Biochemist: The target is a bacterial DUF362 domain-containing protein, possibly just one domain of it: MEKEPVEVKIVTKCPPHGRCKMYSSVVWLIISTFRNVKISIIPSDFRGKDDPDGPCVIVNGEDIEPSNTIYVSGEDFINKLNAAGAIPYDGVSPDASVFDDIIEKCLE

The starting minibinder is: QKFPFVRELLEKKKKIIGRLKLYFSAMGVSEETIKKGEKEAVKLLLNGADAVDKEAVIDFEDNKRIIISVKSDGTIVFTFELVN

Predicted structure:
């Protein structure tokens, strides 16, 4: 349907811990859920001059603001991706709890 | 002058390899796949600026692909794909 992918850029520090690890952990879930997303990780030490220092998630050039937490939650990911025009694969229903399960494992 | 440039390149190489390993490990990639990815990343990034517009492609289990690229401004990007 859409010709151009939704571009997701994650700027992380290395080693990835805390929020950096959370955001790195959901990469495969995002591209297995939405068929028109291009997702990249940029190590902050090698970021471009216009990239923020991170950790942050940027969708089509706009940072995702966490709504209820100090980190981007599954709901925040899904809401922002839907608003940007991301399209789930046929038969796939994006589920914030699946995202949150992965993210919360990074807290242990 | 020549020695400082070589030293800087070697330090960038070590730093890049360490970062790849940590990202791959955090994503559950096997040690065997990590070793293959390190070799490809070293080949790509050995020449610094000469790596611009070139890619290292690492295919691994479950049709997963990681593409390592260097932008013209020196940005290093890890792009993630599912191969069909």
């Amino acid at each position: 349907m859409e010709k151009e992918p939704v571009e997701v850029k994650i700027v992380t520090k290395c080693p990835p811990h805390g929020r950096c690890k959370m955001y790195s952990s959901v990469v495969w879930l995002i591209i297995s859920t939405f068929r028109n997303v291009k997702i990249s990780i940029i190590p902050s030490d090698f970021r471009g001059k216009d990239d923020p220092d991170g950790p942050c998630v940027i969708v089509n050039g706009e940072d995702i603001e966490p709504s209820n937490t100090i980190y981007v939650s599954g709901e925040d990911f899904i809401n922002k991706l839907n608003a940007a025009g991301a399209i789930p694969y046929d038969g796939v229903s994006p589920d914030a709890s699946v995202f949150d399960d992965i993210i919360e494992k990074c807290l242990e | 002058q020549k020695f400082p440039f070589v030293r800087e390149l070697l330090e960038k190489k070590k730093k890049i390899i360490g970062r790849l390993k940590l990202y791959f490990s955090a994503m559950g990639v096997s040690e065997e796949t990590i070793k293959k990815g390190e070799k490809e990343a070293v080949k790509l990034l050995l020449n610094g600026a000469d790596a611009v517009d070139k890619e290292a492609v690492i295919d691994f289990e479950d049709n997963k692909r990681i593409i390592i690229s260097v932008k013209s401004d020196g940005t290093i990007v890890f792009t993630f794909e599912l191969v069909n």

Structural biologist: All the structures and binding effects we discuss are computed predictions, not measurements.

Biochemist: What does R to Q at position 19, in the binder's first helix, do?

Structural biologist: It is predicted to strengthen binding. R19 lies against the target's C14 and forms a salt bridge with its D45, whereas Q19 rests on target P15. The salt bridge is evidently dispensable, and a shorter, neutral side chain may fit this loop more easily. This variant becomes the parent sequence.

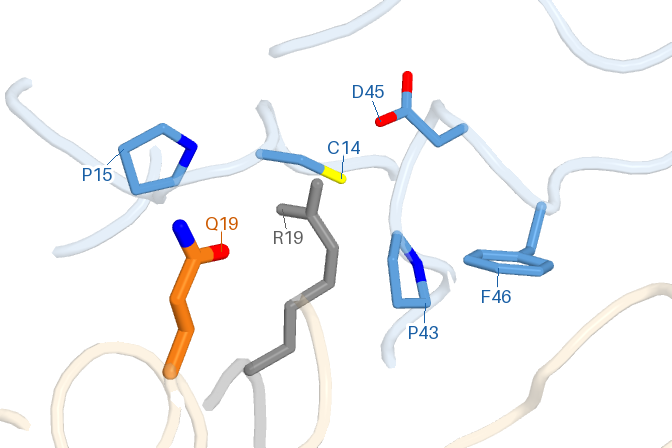
R to Q at position 19 near target C14, P15 and D45, with the old side chain gray, the new one orange and target residues blue. These views use one predicted model apiece and draw its polar contacts as dashes; the discussion ignores those that don't recur across predictions.

Biochemist: And L to Q at position 20 together with I to L at position 76?

Structural biologist: That variant ranks better, so both mutations carry forward. Neither residue at position 20 holds a steady target contact here. On the binder's third strand, L76 keeps the isoleucine's packing and backbone hydrogen bond with target F46 and also reaches P43. Leucine's shape may suit that nonpolar patch, but the credit can't be assigned to either mutation alone.

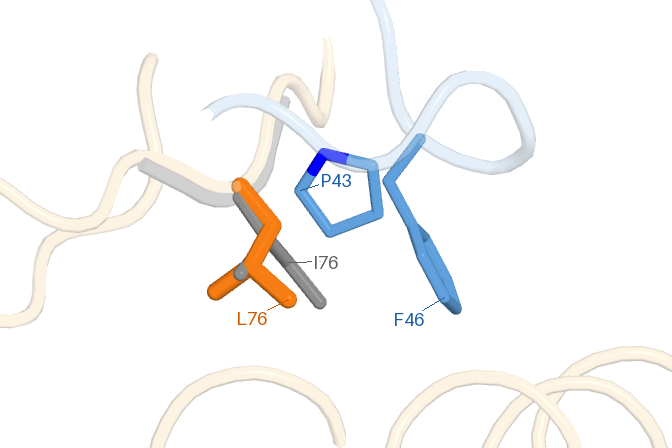
I to L at position 76, with target P43 and F46.

Biochemist: What about G to D at position 18, in the first helix?

Structural biologist: Predicted binding weakens. Neither residue steadily touches the target, but binder Y23 loses its hydrogen bond to the backbone of target H17 and its packing on C20 and K21. The effect may be indirect, through a shift in how the helix sits.

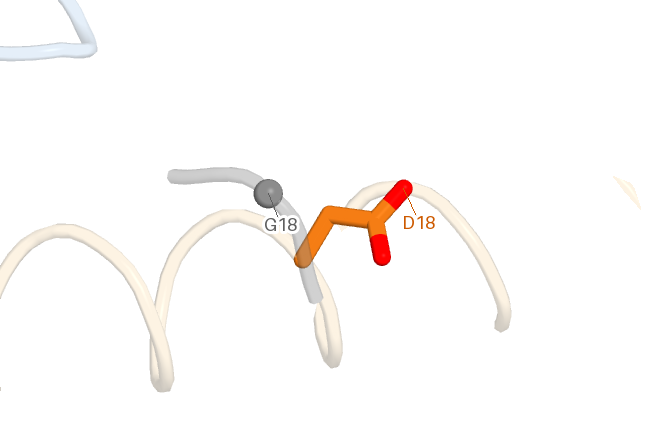
G to D at position 18, with the old binder laid onto the new pose and no target residue near enough to draw.

Biochemist: How does K to I at position 64, on the second strand, fare?

Structural biologist: It ranks far worse. K64 lies against target W28, and with isoleucine the binder can't be placed reliably, so there are no new contacts to read. Lysine can lay its long chain and positive charge along a tryptophan ring, which a short, branched residue probably can't imitate.

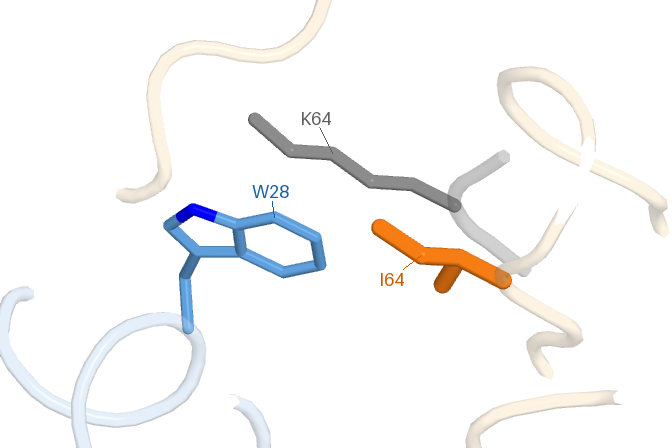
K to I at position 64, with target W28.

Biochemist: Suppose we take L to A at position 76.

Structural biologist: The variant is predicted to bind worse. Alanine keeps the backbone hydrogen bond and some packing with target F46 but no longer reaches P43, and binder Y23 again leaves target H17, C20 and K21. A methyl group seems too small for this patch.

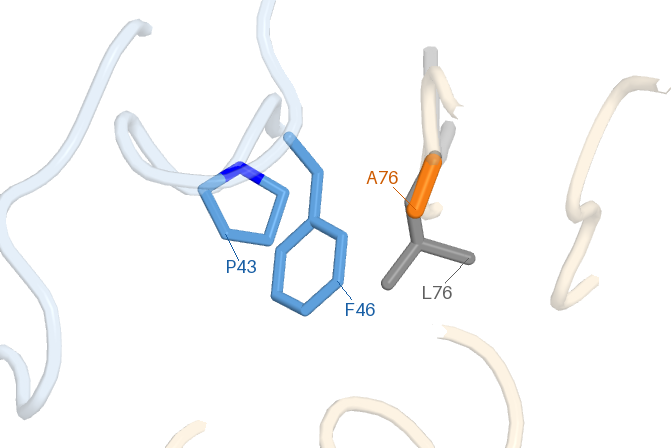
L to A at position 76, with target P43 and F46.

Biochemist: What happens with G to L at position 18 plus T to V at position 75?

Structural biologist: The ranking hardly moves, so the parent sequence stays. L18 gains packing on target C14 and P16. V75 still touches target R47 but gives up I42 and, lacking threonine's hydroxyl, the hydrogen bond to the G48 backbone. A gain and a loss may cancel, or neither may matter much.

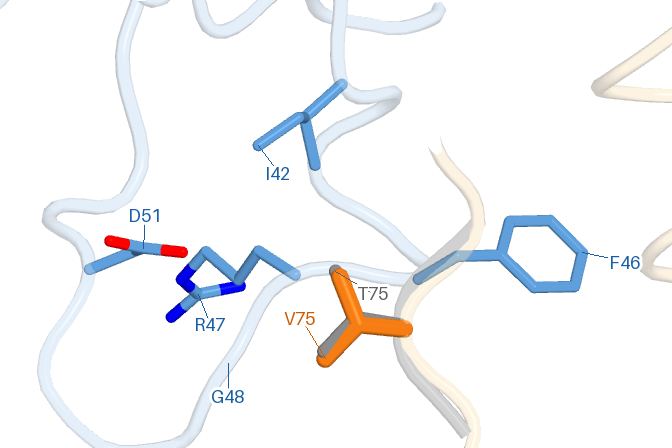
T to V at position 75, with target I42, R47 and G48.

Biochemist: And Y to V at position 23 with F to Y at position 78?

Structural biologist: Together they are predicted to improve binding, and this variant is the new parent sequence. Y23 hydrogen-bonds to the backbone of target K13 and H17 and packs against T12, P16, C20 and K21. V23 forgoes those bonds and settles among T12, P16 and I41. Y78, like the phenylalanine, pairs with the backbone of target I41 and covers P43, though binder L76 slips off that proline. A compact residue at 23 may seat the helix better, but the mutations aren't tested separately.

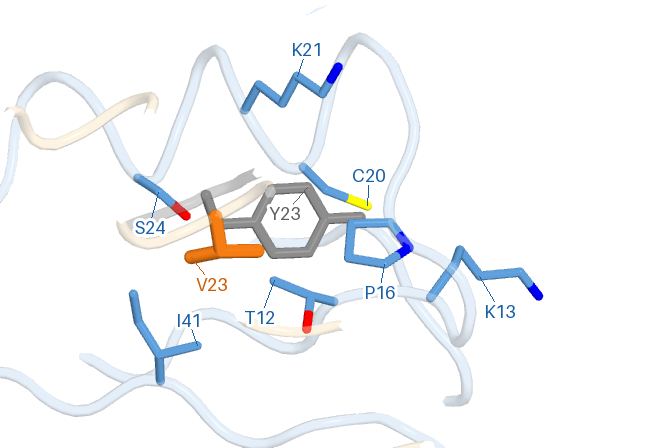
Y to V at position 23, with target T12, P16, C20, K21 and I41.

Biochemist: Does I to V at position 16 matter?

Structural biologist: Predicted binding is about the same. Both residues pack against target C14 and F46, with valine touching P43 in place of D45. This part of the helix appears to tolerate a slightly smaller branched side chain. The parent sequence keeps I16.

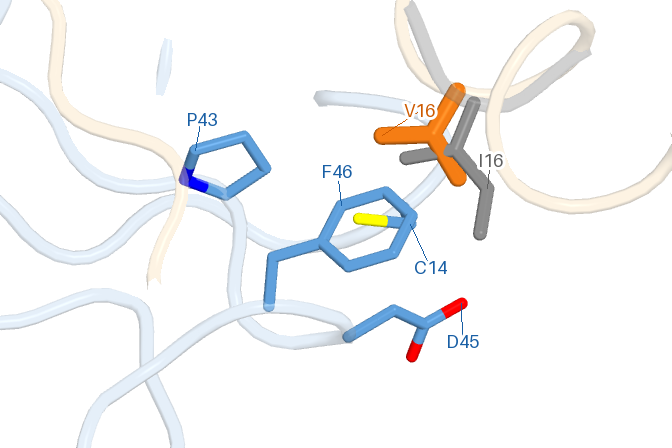
I to V at position 16, with target C14, P43, D45 and F46.

Biochemist: What about V to A at position 77, on the third strand?

Structural biologist: It ranks level with the parent sequence and isn't kept. V77 rests on target I42, while alanine only grazes S40, I41 and I42. That side-chain packing apparently contributes little.

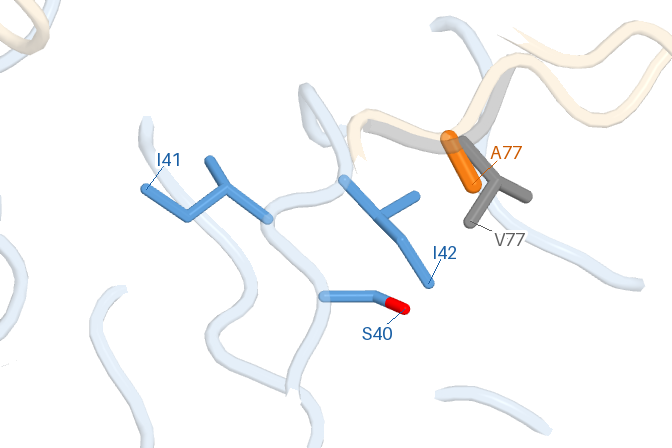
V to A at position 77, with target S40, I41 and I42.

Biochemist: And S to K at position 25, in the first helix?

Structural biologist: The prediction is essentially unchanged. Neither residue makes lasting contact with the target, so the added charge presumably faces solvent. Serine stays.

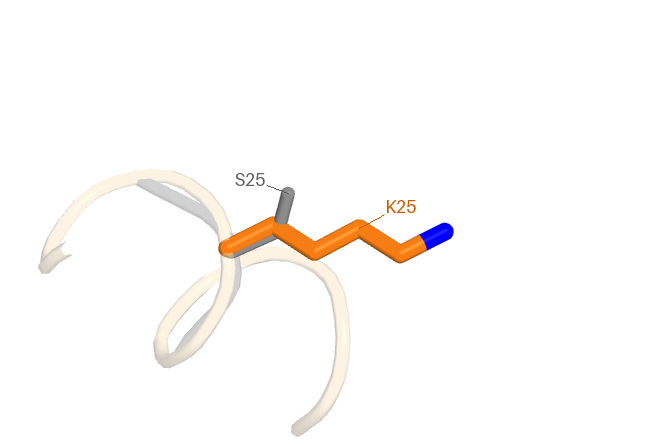
S to K at position 25, with no target residue near enough to draw.

Biochemist: How do I to M at position 16 and Y to M at position 78 do together?

Structural biologist: They are predicted to impair binding severely. M16 keeps target F46 but loses C14 and D45. M78 retains the backbone bond to target I41 and packs on both I41 and P43, so lost contacts don't implicate it. Flexible methionines may fit less snugly than a branched residue and a flat ring, though either mutation could dominate.

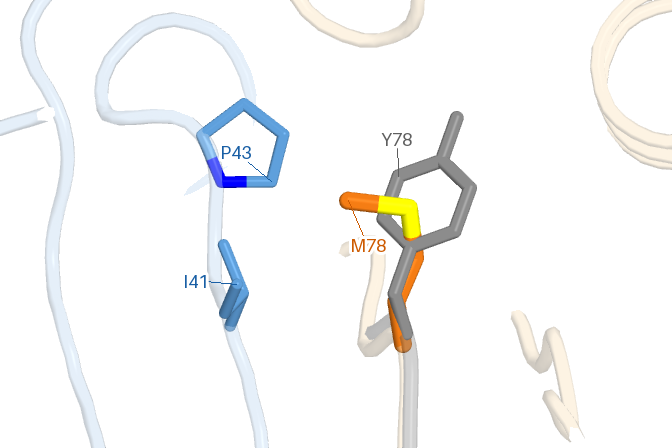
Y to M at position 78, with target I41 and P43.

Biochemist: What does V to I at position 29, in a binder loop, change?

Structural biologist: Very little in the ranking, so it isn't adopted. Valine has no steady target contact, and isoleucine merely brushes target W28, probably too lightly to help.

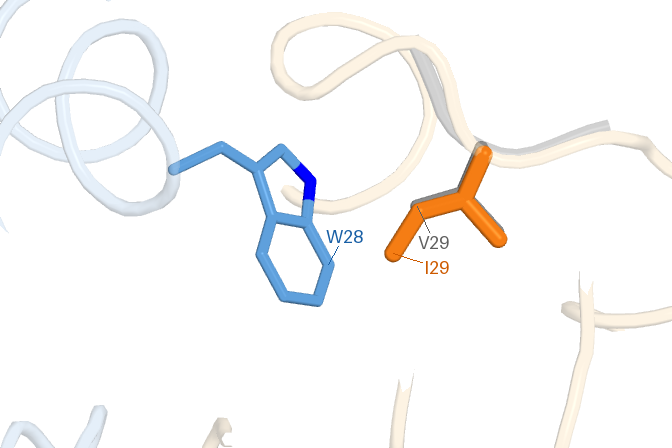
V to I at position 29, with target W28.

Biochemist: And Q to H at position 20 with Y to K at position 78?

Structural biologist: This variant ranks worse. In the current parent sequence, Q20 and Y78 both lie against target P43, and neither replacement does, although K78 keeps the backbone bond to I41. Binder L76 regains the proline without rescuing the result. Aromatic rings stack well on proline, so losing the tyrosine is a plausible cause, but the histidine may share the blame.

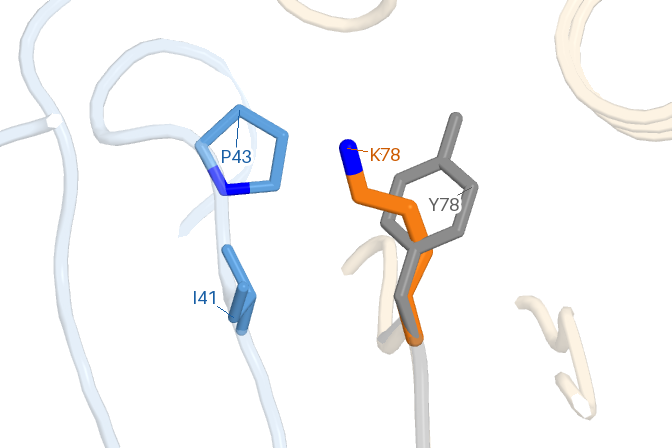
Y to K at position 78, with target I41 and P43.

Biochemist: What about K to R at the binder's position 13?

Structural biologist: There is no real change in predicted binding. Both lean on target F46, and either long, positive side chain seems able to cover the ring. We stay with lysine.

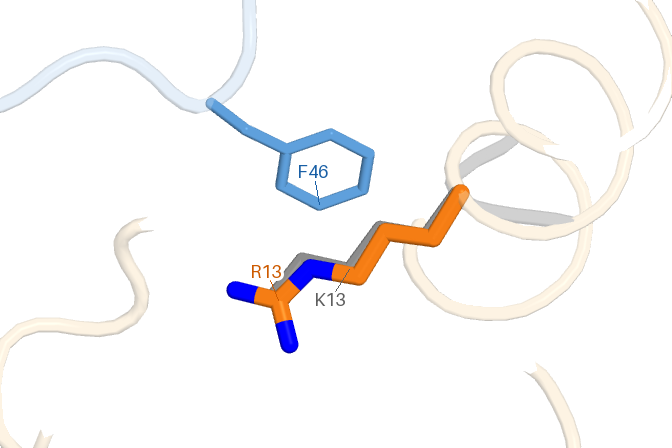
K to R at position 13, with target F46.

Biochemist: Suppose K to M at position 64 is combined with L to A at position 76.

Structural biologist: Binding is predicted to be much weaker. M64 still touches target W28, while A76 touches F46 but loses the backbone hydrogen bond to it. The alanine alone costs less in an earlier parent sequence, which suggests that methionine adds harm. Given the isoleucine result too, lysine's charge may matter at 64, though this pair doesn't isolate it.

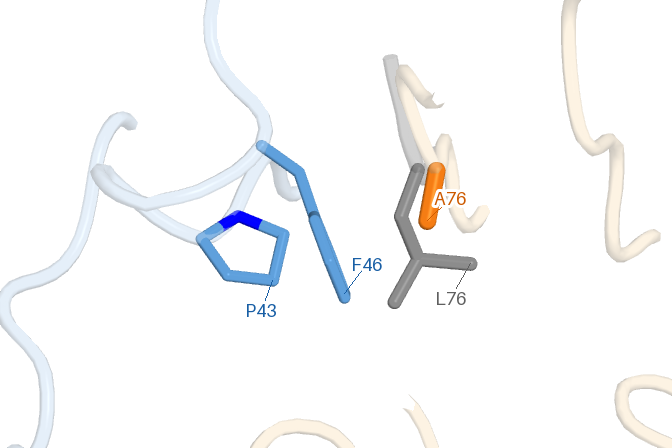
L to A at position 76, with target P43 and F46.

Biochemist: And L to M at position 22, in the first helix?

Structural biologist: The two rank about equally, so leucine remains. Both pack against target P16, and methionine also extends to K21, with no evident benefit.

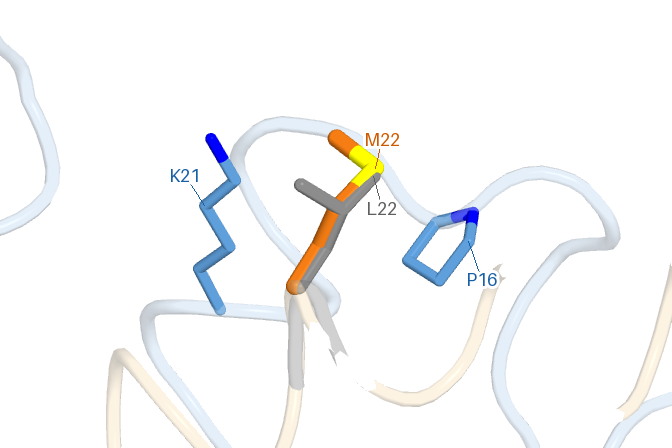
L to M at position 22, with target P16 and K21.

Biochemist: What comes of V to S at position 23 with F to D at position 80?

Structural biologist: The variant ranks far worse, and no trustworthy binding arrangement emerges. In the parent sequence, F80 nestles among target V27, W28 and I41 and pairs with the I39 backbone, while V23 covers T12, P16 and I41. Burying a charge in that greasy site is probably costly, and serine removes nonpolar surface too, so both may contribute.

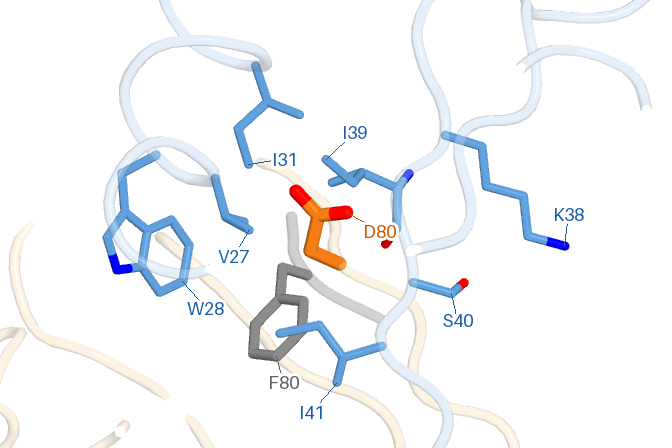
F to D at position 80, with the variant laid onto the earlier design's pose near target V27, W28, I39 and I41.

Biochemist: How about I to F at position 17 and Q to V at position 19?

Structural biologist: They are predicted to weaken binding. I17 packs against target F46, but F17 finds no steady partner, and V19 moves from target P15 to P16 and P43. Binder K13 and I16 also lose contacts, which suggests that the helix shifts. A new salt bridge from binder K15 to target D45 isn't enough to compensate.

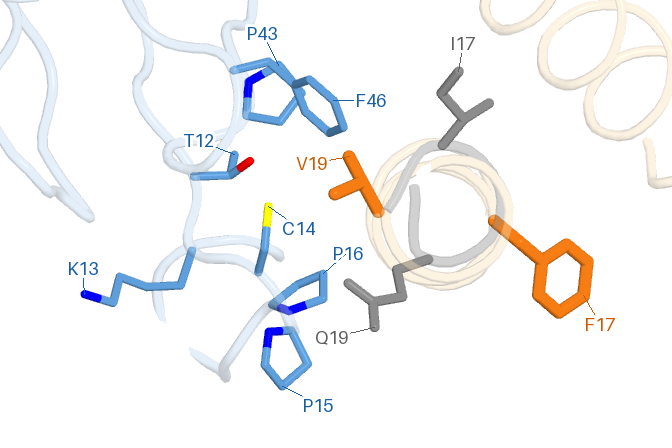
Q to V at position 19 and I to F at position 17, with target P15, P16, P43 and F46.

Biochemist: And V to Q at position 23 with T to M at position 75?

Structural biologist: That variant is predicted to bind worse. Q23 gains a hydrogen bond to target S24 but leaves I41. M75 keeps target I42 while losing R47 and the bond to G48, and neighboring L76 loses its backbone bond to F46. Either a polar residue at 23 or a loosened strand end could be responsible.

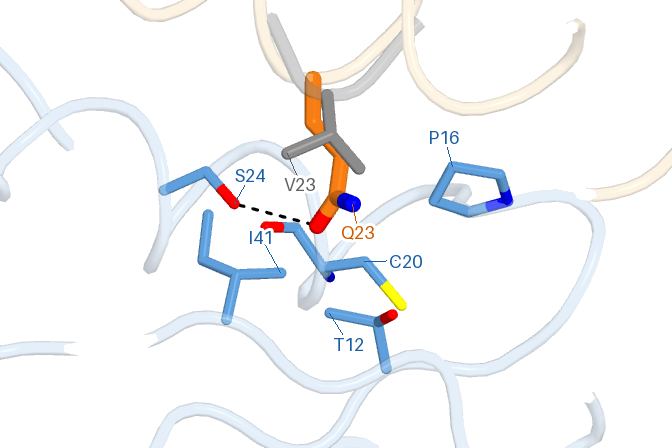
V to Q at position 23, with target T12, P16, S24 and I41.

Biochemist: Which design comes out best overall?

Structural biologist: The parent sequence carrying Q19, Q20, V23, L76 and Y78. It ranks far better than the start, and its interface is predicted with confidence: QKFPFVRELLEKKKKIIGQQKLVFSAMGVSEETIKKGEKEAVKLLLNGADAVDKEAVIDFEDNKRIIISVKSDGTLVYTFELVN

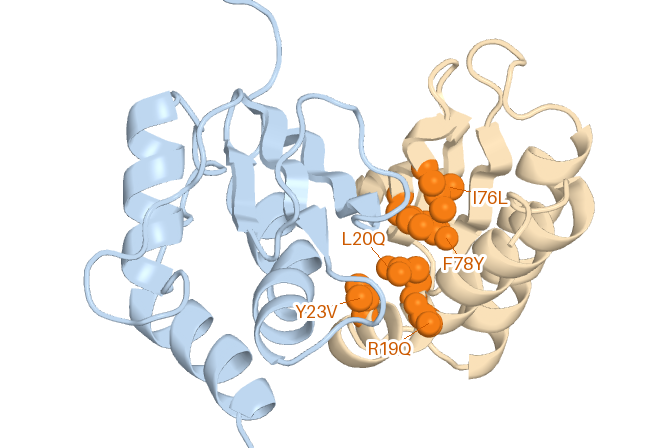
The final complex, with the target pale blue, the binder pale orange and side chains that differ from the start as orange spheres.

Biochemist: So what does this target want from a binder?

Structural biologist: The predictions favor a strand whose backbone pairs with target I39, I41 and F46, through binder positions 80, 78 and 76. They favor leucine at 76 against F46, an aromatic ring at 78 over P43, and phenylalanine at 80 against V27 and W28. Target W28 is also covered by binder F60, L82 and K64, where lysine appears especially important.

Along the helix, they favor a branched nonpolar residue at 16, neutral glutamine at 19 and compact valine at 23, though support for 23, 78 and 80 comes from paired mutations. Binder positions 13, 22, 25, 29 and 77 tolerate the substitutions tried. Avoid aspartate at 18, alanine at 76, nonpolar replacements at 64 and, more tentatively, charges at 78 or 80. An extra salt bridge or side-chain hydrogen bond doesn't by itself promise better predicted binding.